# A nanobody against a DUF4926 domain-containing protein

The site on this DUF4926 domain-containing protein from Limnohabitans sp. T6-5 posed a mixed chemical problem. A loop rich in proline and glycine, carrying a phenylalanine, lay beside strands bearing hydrophobic, acidic and basic side chains. A binder had to cover the nonpolar patches while accommodating the charges next to them.

Target sequence: MLTVLESPPIPVGKIKSIGPFGPQYEVGHAVRQLSDGDWLVEVTMVDTGEKAEYRLTHLADDREAH

Starting nanobody (VHH): QVQLQESGGGLVQPGGSLRLSCAASGDSGIAIFEGWYRQSPGKQRELVATIFRGGDILHVYSVKGRFTISRENAKNAWYLQMNSLKPEDTGVYYCHAVWRSGTSSWGQGTQVTVSS

Co-folded model of the target and the binder:
């Protein structure tokens, strides 16, 4: 059994945009690690409240909204 | 100038399936990501799914497991396979692309109606 280590630092609560021109989302907590070593993070779409799972590597590259 | 055209909408019974297609015309270059949005009567347009250039996919929870976005690079087209359709999936579906050039394009929309 693996003793689960904490996920990498995740900017919980920050507002970011999915790439340029994409919708804004609020960063939530890690959901699970993927087989390639990346992580899925729950995000909440700002305009609709709808939730999704989003790769940390994409999330980290997205620009923070103000 | 790039034009996006959706097709594949229509009327379907609950539990049914539809496949939406989006085709880009003109010299669009390479997209950073493409997506599908929907707008139900009286609501704002909302993201449904996104596919990134590397093939990574995001689906919102309300469609996860039922809808699948995919891309066919040779045809400069992307698709939304919609299974197990529900009345709440009713709306106008729009395709959207964000181009490496620093611009984006929207389609004009295709109606999806899920009703007995």
């Amino acid at each position: 059994m693996l003793t689960v280590l904490e996920s990498p630092p995740i900017p919980v609560g920050k507002i970011k945009s999915i790439g340029p021109f994409g919708p804004q989302y609020e960063v939530g907590h890690a959901v699970r690690q993927l087989s390639d070593g990346d992580w899925l993070v729950e995000v909440t779409m700002v305009d609709t409240g709808e939730k999704a799972e989003y790769r940390l590597t994409h999330l980290a590259d997205d620009r923070e909204a103000h | 100038q790039v034009q996006l055209q959706e097709s594949g909408g229509g009327l379907v019974q609950p539990g049914g399936s539809l496949r939406l297609s989006c085709a880009a015309s003109g010299d669009s270059g390479i997209a950073i990501f493409e997506g599908w949005y929907r707008q139900s009567p009286g609501k704002q347009r909302e993201l449904v799914a996104t596919i990134f250039r590397g093939g990574d996919i995001l689906h919102v929870y309300s469609v996860k497991g039922r809808f699948t976005i995919s891309r066919e690079n040779a045809k400069n087209a992307w698709y939304l396979q919609m299974n197990s359709l529900k009345p709440e999936d009713t709306g106008v579906y729009y395709c959207h692309a964000v181009w490496r050039s620093g611009t984006s394009s929207w389609g004009q929309g295709t109606q999806v109606t899920v009703s007995s």

No experimental measurements were used, so all structures and binding effects here are computational predictions. Residues are numbered sequentially along each chain, not by an antibody scheme. Every change was made in the nanobody, and each mutant was built from and compared with the working design, the best one up to that point.

At the start, the nanobody's F33 in CDR1 lay against target I18 and G19. Its CDR2 met target A52, Y54, R55 and H58, while CDR3 covered target P20 and F21. Framework residues 60 to 64 ran alongside the target strand from E50 to E53.

## D56S/S104D

After D56S/S104D, the predicted affinity for the target was higher. In CDR2, D56 had formed a salt bridge with target R55 and a hydrogen bond to target H58. Serine gave up the salt bridge but kept the hydrogen bond and still touched R55. In CDR3, D104 rested against target F21, as serine had. These contacts did not explain the gain, and neither change could be credited alone. This mutant became the working design.

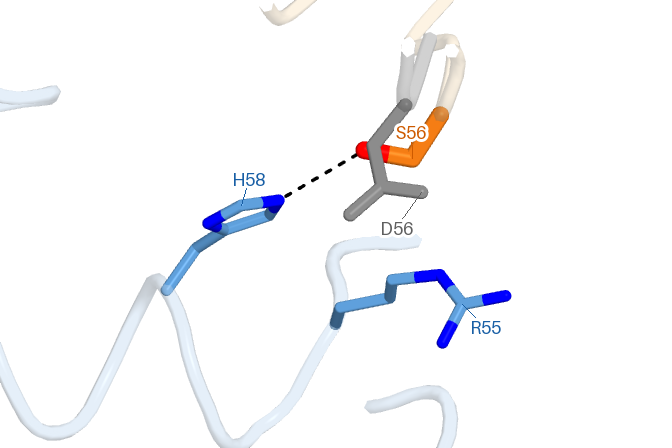
D56S beside target R55 and H58, with the old side chain in gray, the new one in orange and target residues in blue. Each close-up shows one of several predicted models, with close polar atoms joined by dashes; the description keeps to bonds found in a majority of the models.

## F52L/D104E

When F52L/D104E was applied, predicted binding weakened sharply. F52 in CDR2 had spanned target I18, Y54 and H58, but the smaller leucine no longer reached I18. E104 stayed against target F21. Elsewhere, the nanobody's Y61 lost its hydrogen bonds to target E42 and E53, and its H96 lost contact with F21. The disturbance thus spread across the interface, though either change could have caused it.

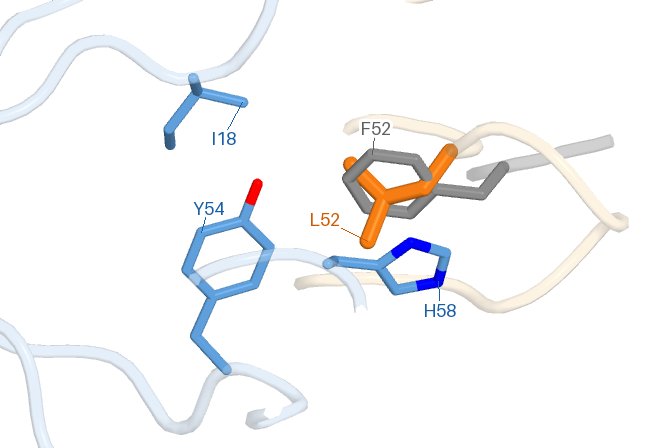
F52L with target I18, Y54 and H58.

## L58I

The L58I form was predicted to bind far worse than the working design. L58 in CDR2 had rested against target A52 and Y54, whereas the mutant could not be placed reliably on the target. Isoleucine is as large and as hydrophobic as leucine but branches closer to the backbone, which suggested that shape mattered here.

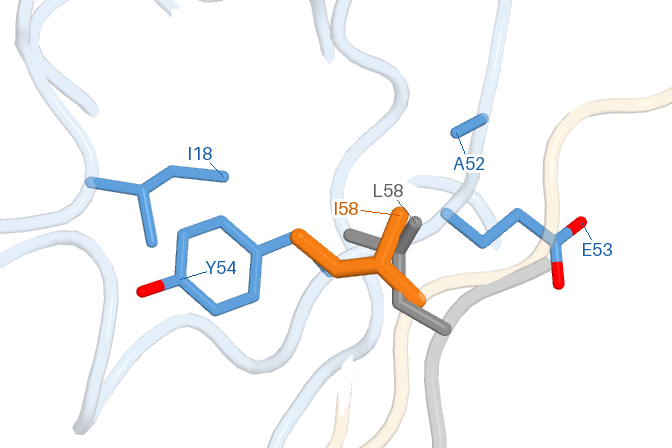
L58I with target I18, A52, E53 and Y54.

## F52W/G102I

The computed outcome of F52W/G102I was a large loss of binding. No dependable complex emerged, so the new contacts were unknown. Tryptophan may have been too large for the space F52 filled among target I18, Y54 and H58. However, isoleucine also added bulk and stiffness to CDR3, where G102 had only grazed target F21.

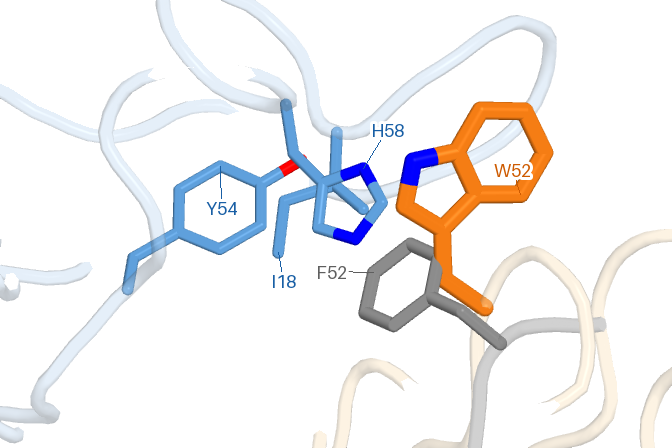
F52W, laid onto the earlier design's pose, with target I18, Y54 and H58.

## F52Y

Once F52Y was in the sequence, the expected affinity was much lower. The binding arrangement became uncertain, although tyrosine adds only a hydroxyl to the original ring. The space among target I18, Y54 and H58 may have offered that group neither room nor a hydrogen-bonding partner, consistent with a close fit around phenylalanine.

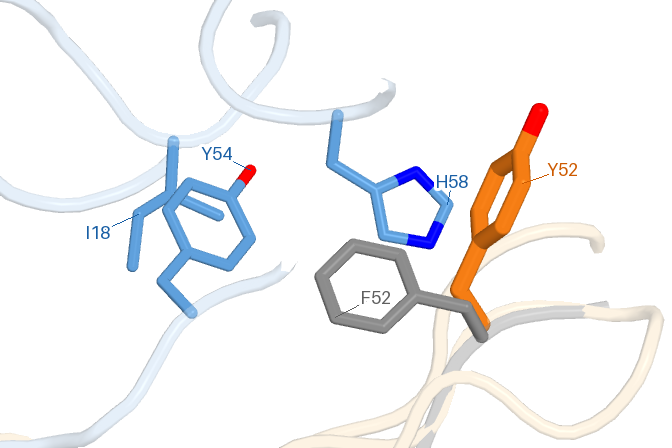
F52Y, laid onto the earlier design's pose, with target I18, Y54 and H58.

## F52S/D104I

After F52S/D104I, modelled affinity fell steeply. Serine removed the ring that had touched target I18, Y54 and H58, while isoleucine replaced the carboxylate next to target F21 with a branched hydrocarbon. An emptied hydrophobic contact was a plausible cause, but the mutant had no well-defined placement and the changes could not be separated.

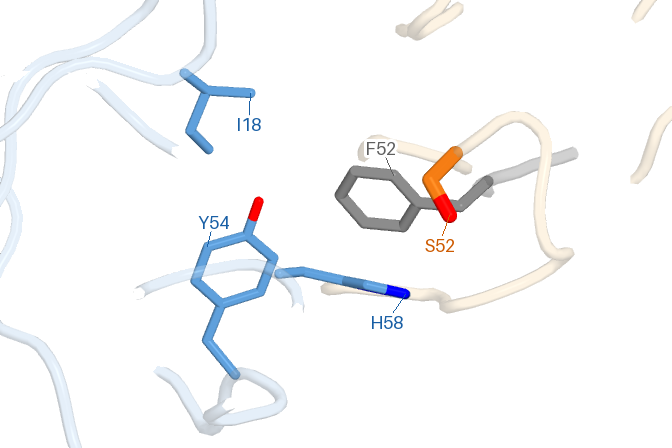
F52S with target I18, Y54 and H58.

## H59W

With H59W applied, binding was predicted to weaken. H59 in CDR2 had only brushed target A52. The larger tryptophan came near target K51, A52 and E53, yet made no firm contact with any of them. The extra aromatic surface apparently bought nothing, and the contacts gave no clear reason for the loss.

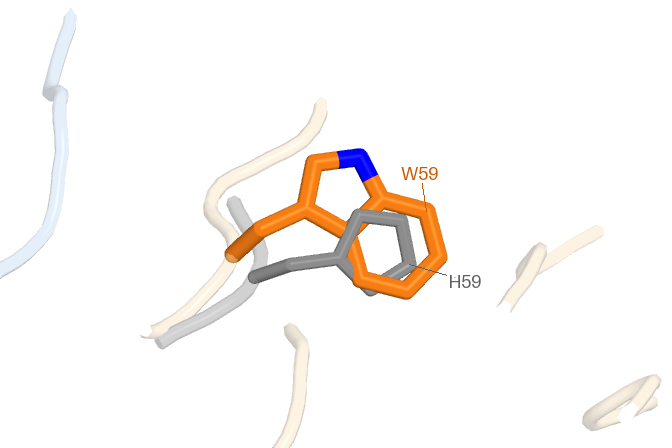
H59W, with no target residue close enough to be drawn.

## H59G

Against the target, the H59G form performed far worse than the working design in the prediction. Glycine kept the same faint contact with target A52, so direct contacts did not account for the result. Since tryptophan had also fallen short, histidine may have helped shape the nanobody segment between L58 and V60, which a flexible glycine would support especially poorly.

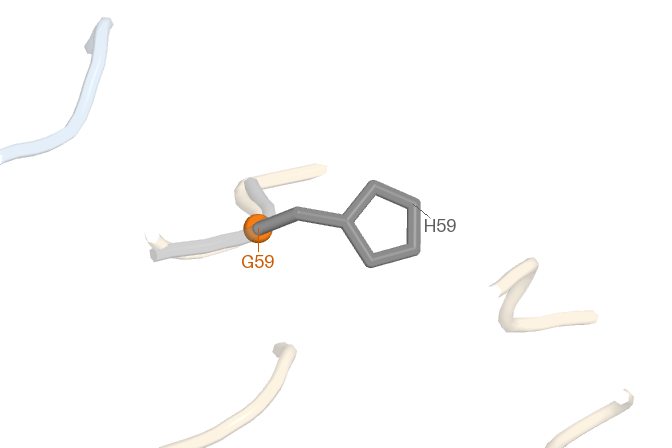
H59G, with no target residue near enough to be shown.

## H96N/G102A

The predicted outcome of H96N/G102A was a loss of binding. H96 in CDR3 had lain against target F21, but the shorter asparagine kept no lasting contact with the target. A102 remained at the fringe of F21, like glycine. Losing the histidine ring was the more visible explanation, although an effect of alanine on the loop could not be excluded.

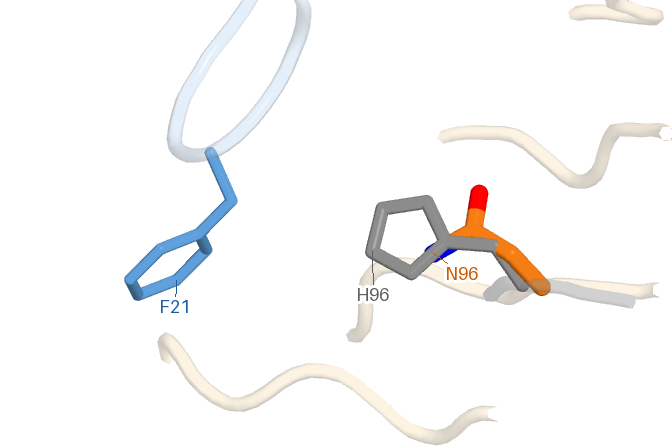
H96N with target F21.

## L58F

Once L58F was introduced, computed affinity was far lower. Phenylalanine kept leucine's contacts with target A52 and Y54 and also reached target I18. However, the nanobody's Y61 lost its hydrogen bond to target E42, and its H96 came away from target F21. The larger ring probably shifted the nanobody, gaining a local contact at the expense of distant ones.

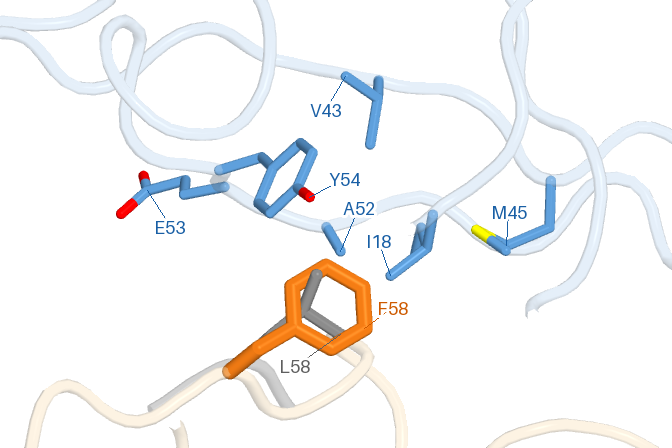
L58F with nearby target residues, including I18, A52 and Y54.

## T103S/D104E

After T103S/D104E, the predicted affinity was much lower. In CDR3, T103 had skimmed target F21, whereas serine made no consistent contact. E104 still touched F21, but the nanobody's H96 no longer did. That contact had also vanished in F52L/D104E, hinting that the longer acid displaced the loop, though D104E was never tested alone.

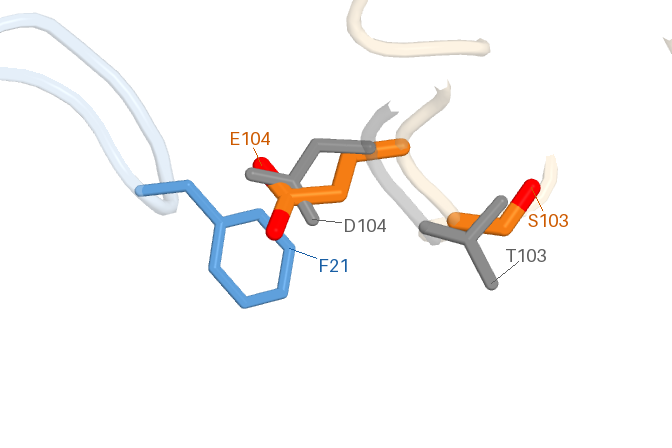
T103S and D104E with target F21.

## F33R

When F33R was applied, modelled binding weakened greatly. F33 in CDR1 had covered target I18 and G19, and with arginine there the complex could not be predicted with confidence. A long, charged side chain was probably a poor substitute for a flat ring on this largely nonpolar patch.

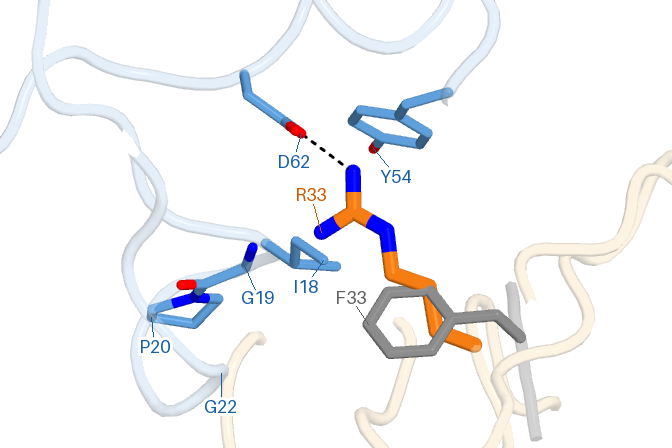
F33R with nearby target residues, including I18, G19 and P20.

## D104L

The D104L form was expected to bind far less well than the working design. D104 had touched target F21, so a hydrophobic replacement might have seemed suitable, yet no reliable binding geometry was found. Together with the glutamate and isoleucine mutants, this suggested a need for a short polar side chain, perhaps to maintain the shape of CDR3.

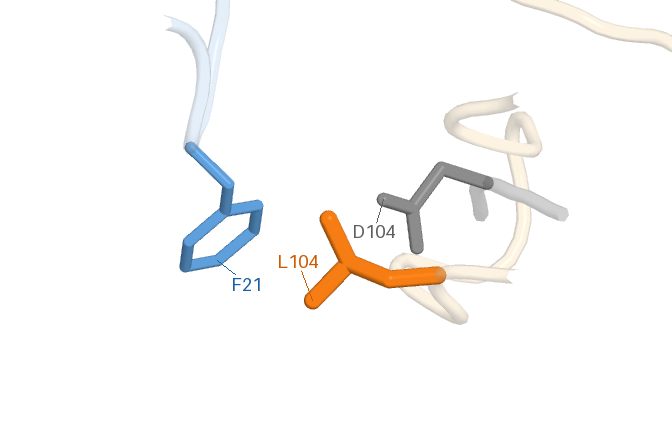
D104L with target F21.

## L58H

The modelled outcome of L58H was a large loss of binding. Histidine put a polar ring where leucine had met target A52 and Y54, and the nanobody's position on the target became uncertain. Isoleucine and phenylalanine had also fared badly, so this spot appeared to require leucine's shape as well as its hydrophobicity.

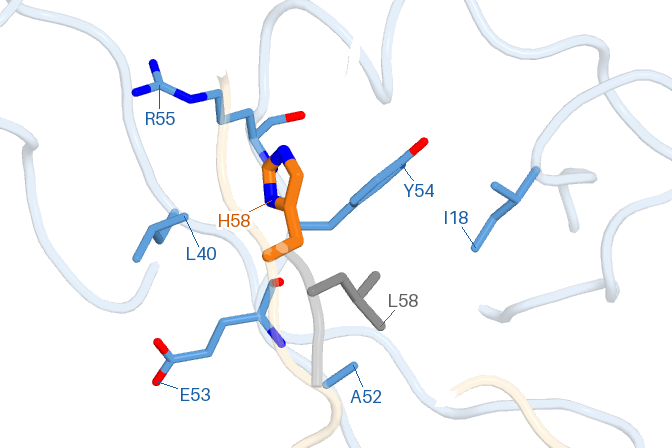
The nanobody's L58H with nearby target residues, including A52 and Y54.

## G54D

Once G54D was in the sequence, the predicted affinity was higher. G54 in CDR2 had made no sustained contact, whereas aspartate formed a hydrogen bond to target H58, already a partner of the nanobody's F52 and S56. A carboxylate is a good acceptor for a histidine NH, and this added bond was the likely source of the gain. The mutant became the working design, carrying G54D along with D56S/S104D.

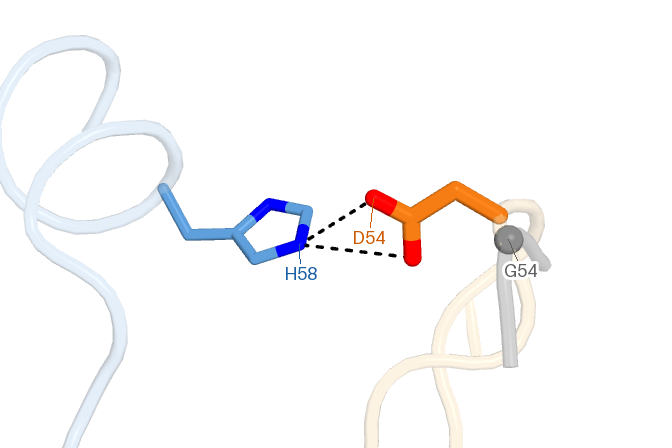
G54D with target H58.

## S101T

After S101T, the computed affinity was about the same. Neither serine nor threonine at this CDR3 position engaged the target steadily, so the added methyl group presumably had nothing to meet. The working design kept S101.

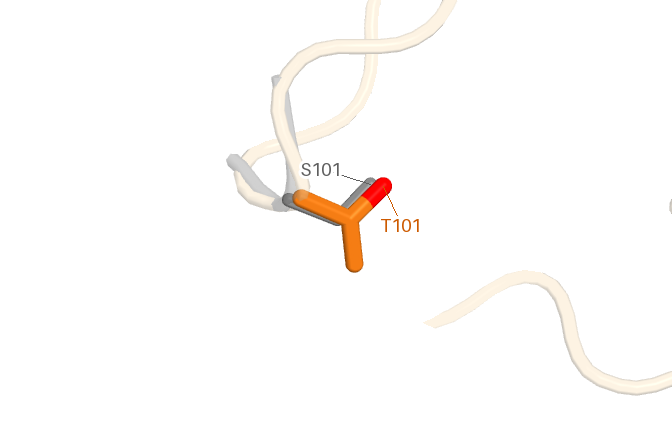
S101T, with no target residue close enough to be drawn.

## R100S

When R100S was applied, predicted binding remained essentially unchanged. R100 in CDR3 had no stable contact with the target, and neither did serine. Its length and positive charge therefore seemed to contribute little to binding. The working design kept R100.

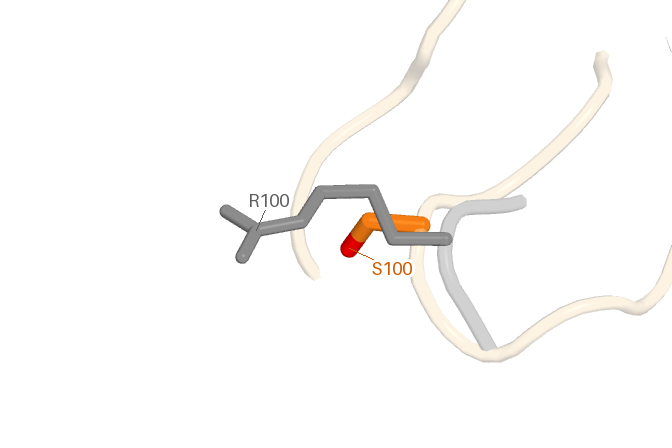
R100S, with no target residue near enough to be shown.

## I32F/H96Q

Against the target, the I32F/H96Q form was predicted to perform worse than the working design. In CDR1, phenylalanine settled against target P20, which isoleucine had scarcely reached. Q96 exchanged histidine's packing against target F21 for a hydrogen bond to that residue's backbone, and the nanobody's framework L47 gained contact with target M45. As with H96N/G102A, losing the histidine ring may have been costly, but neither mutant isolated that effect.

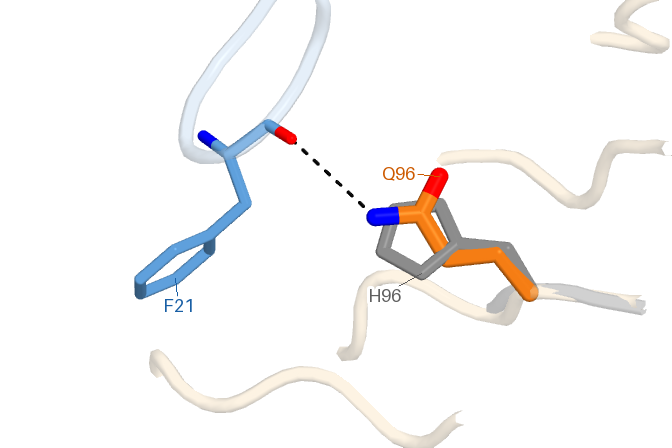
H96Q with target F21.

## G54D/D56S/S104D

The best design overall carried G54D/D56S/S104D. It was predicted to bind far better than the starting nanobody, and its interface was modelled with confidence.

Final sequence: QVQLQESGGGLVQPGGSLRLSCAASGDSGIAIFEGWYRQSPGKQRELVATIFRDGSILHVYSVKGRFTISRENAKNAWYLQMNSLKPEDTGVYYCHAVWRSGTDSWGQGTQVTVSS

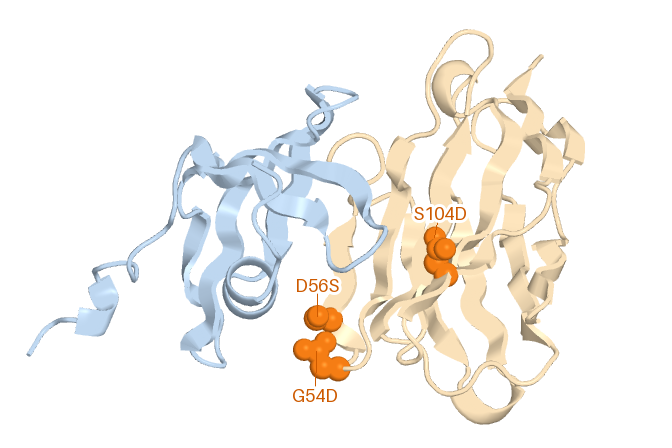
The whole final complex, with the target in pale blue, the nanobody in pale orange and side chains that differ from the start as orange spheres.

## What the target wanted from a binder

The predictions favored a closely fitted hydrophobic center: the nanobody's F33 against target I18 and G19, F52 among target I18, Y54 and H58, and L58 against target A52 and Y54. Short hydrogen-bonding side chains, D54 and S56, suited target H58 beside it. A salt bridge to target R55 was not required.

Around target P20 and F21, the favored CDR3 had H96, V98 and a short, polar D104. The nanobody's H59 was best retained despite its slight contact, while positions 100 and 101 tolerated the changes tried.

The framework supplied the rest, although its contacts were not tested by mutation. The nanobody's Y37 and L47 covered target P23, and V60 and S62 met target E50. Its Y61 hydrogen-bonded to target E42 and E53 and to the backbone of K51, while its K64 paired with target E53 despite the like charge of target R32 nearby.

The predictions argued against charge at nanobody position 33, even conservative replacements at 52 and 58, glycine or tryptophan at 59, and longer or hydrophobic side chains at 104. They favored preserving the fitted center and adding a hydrogen bond at its edge over simply adding bulk.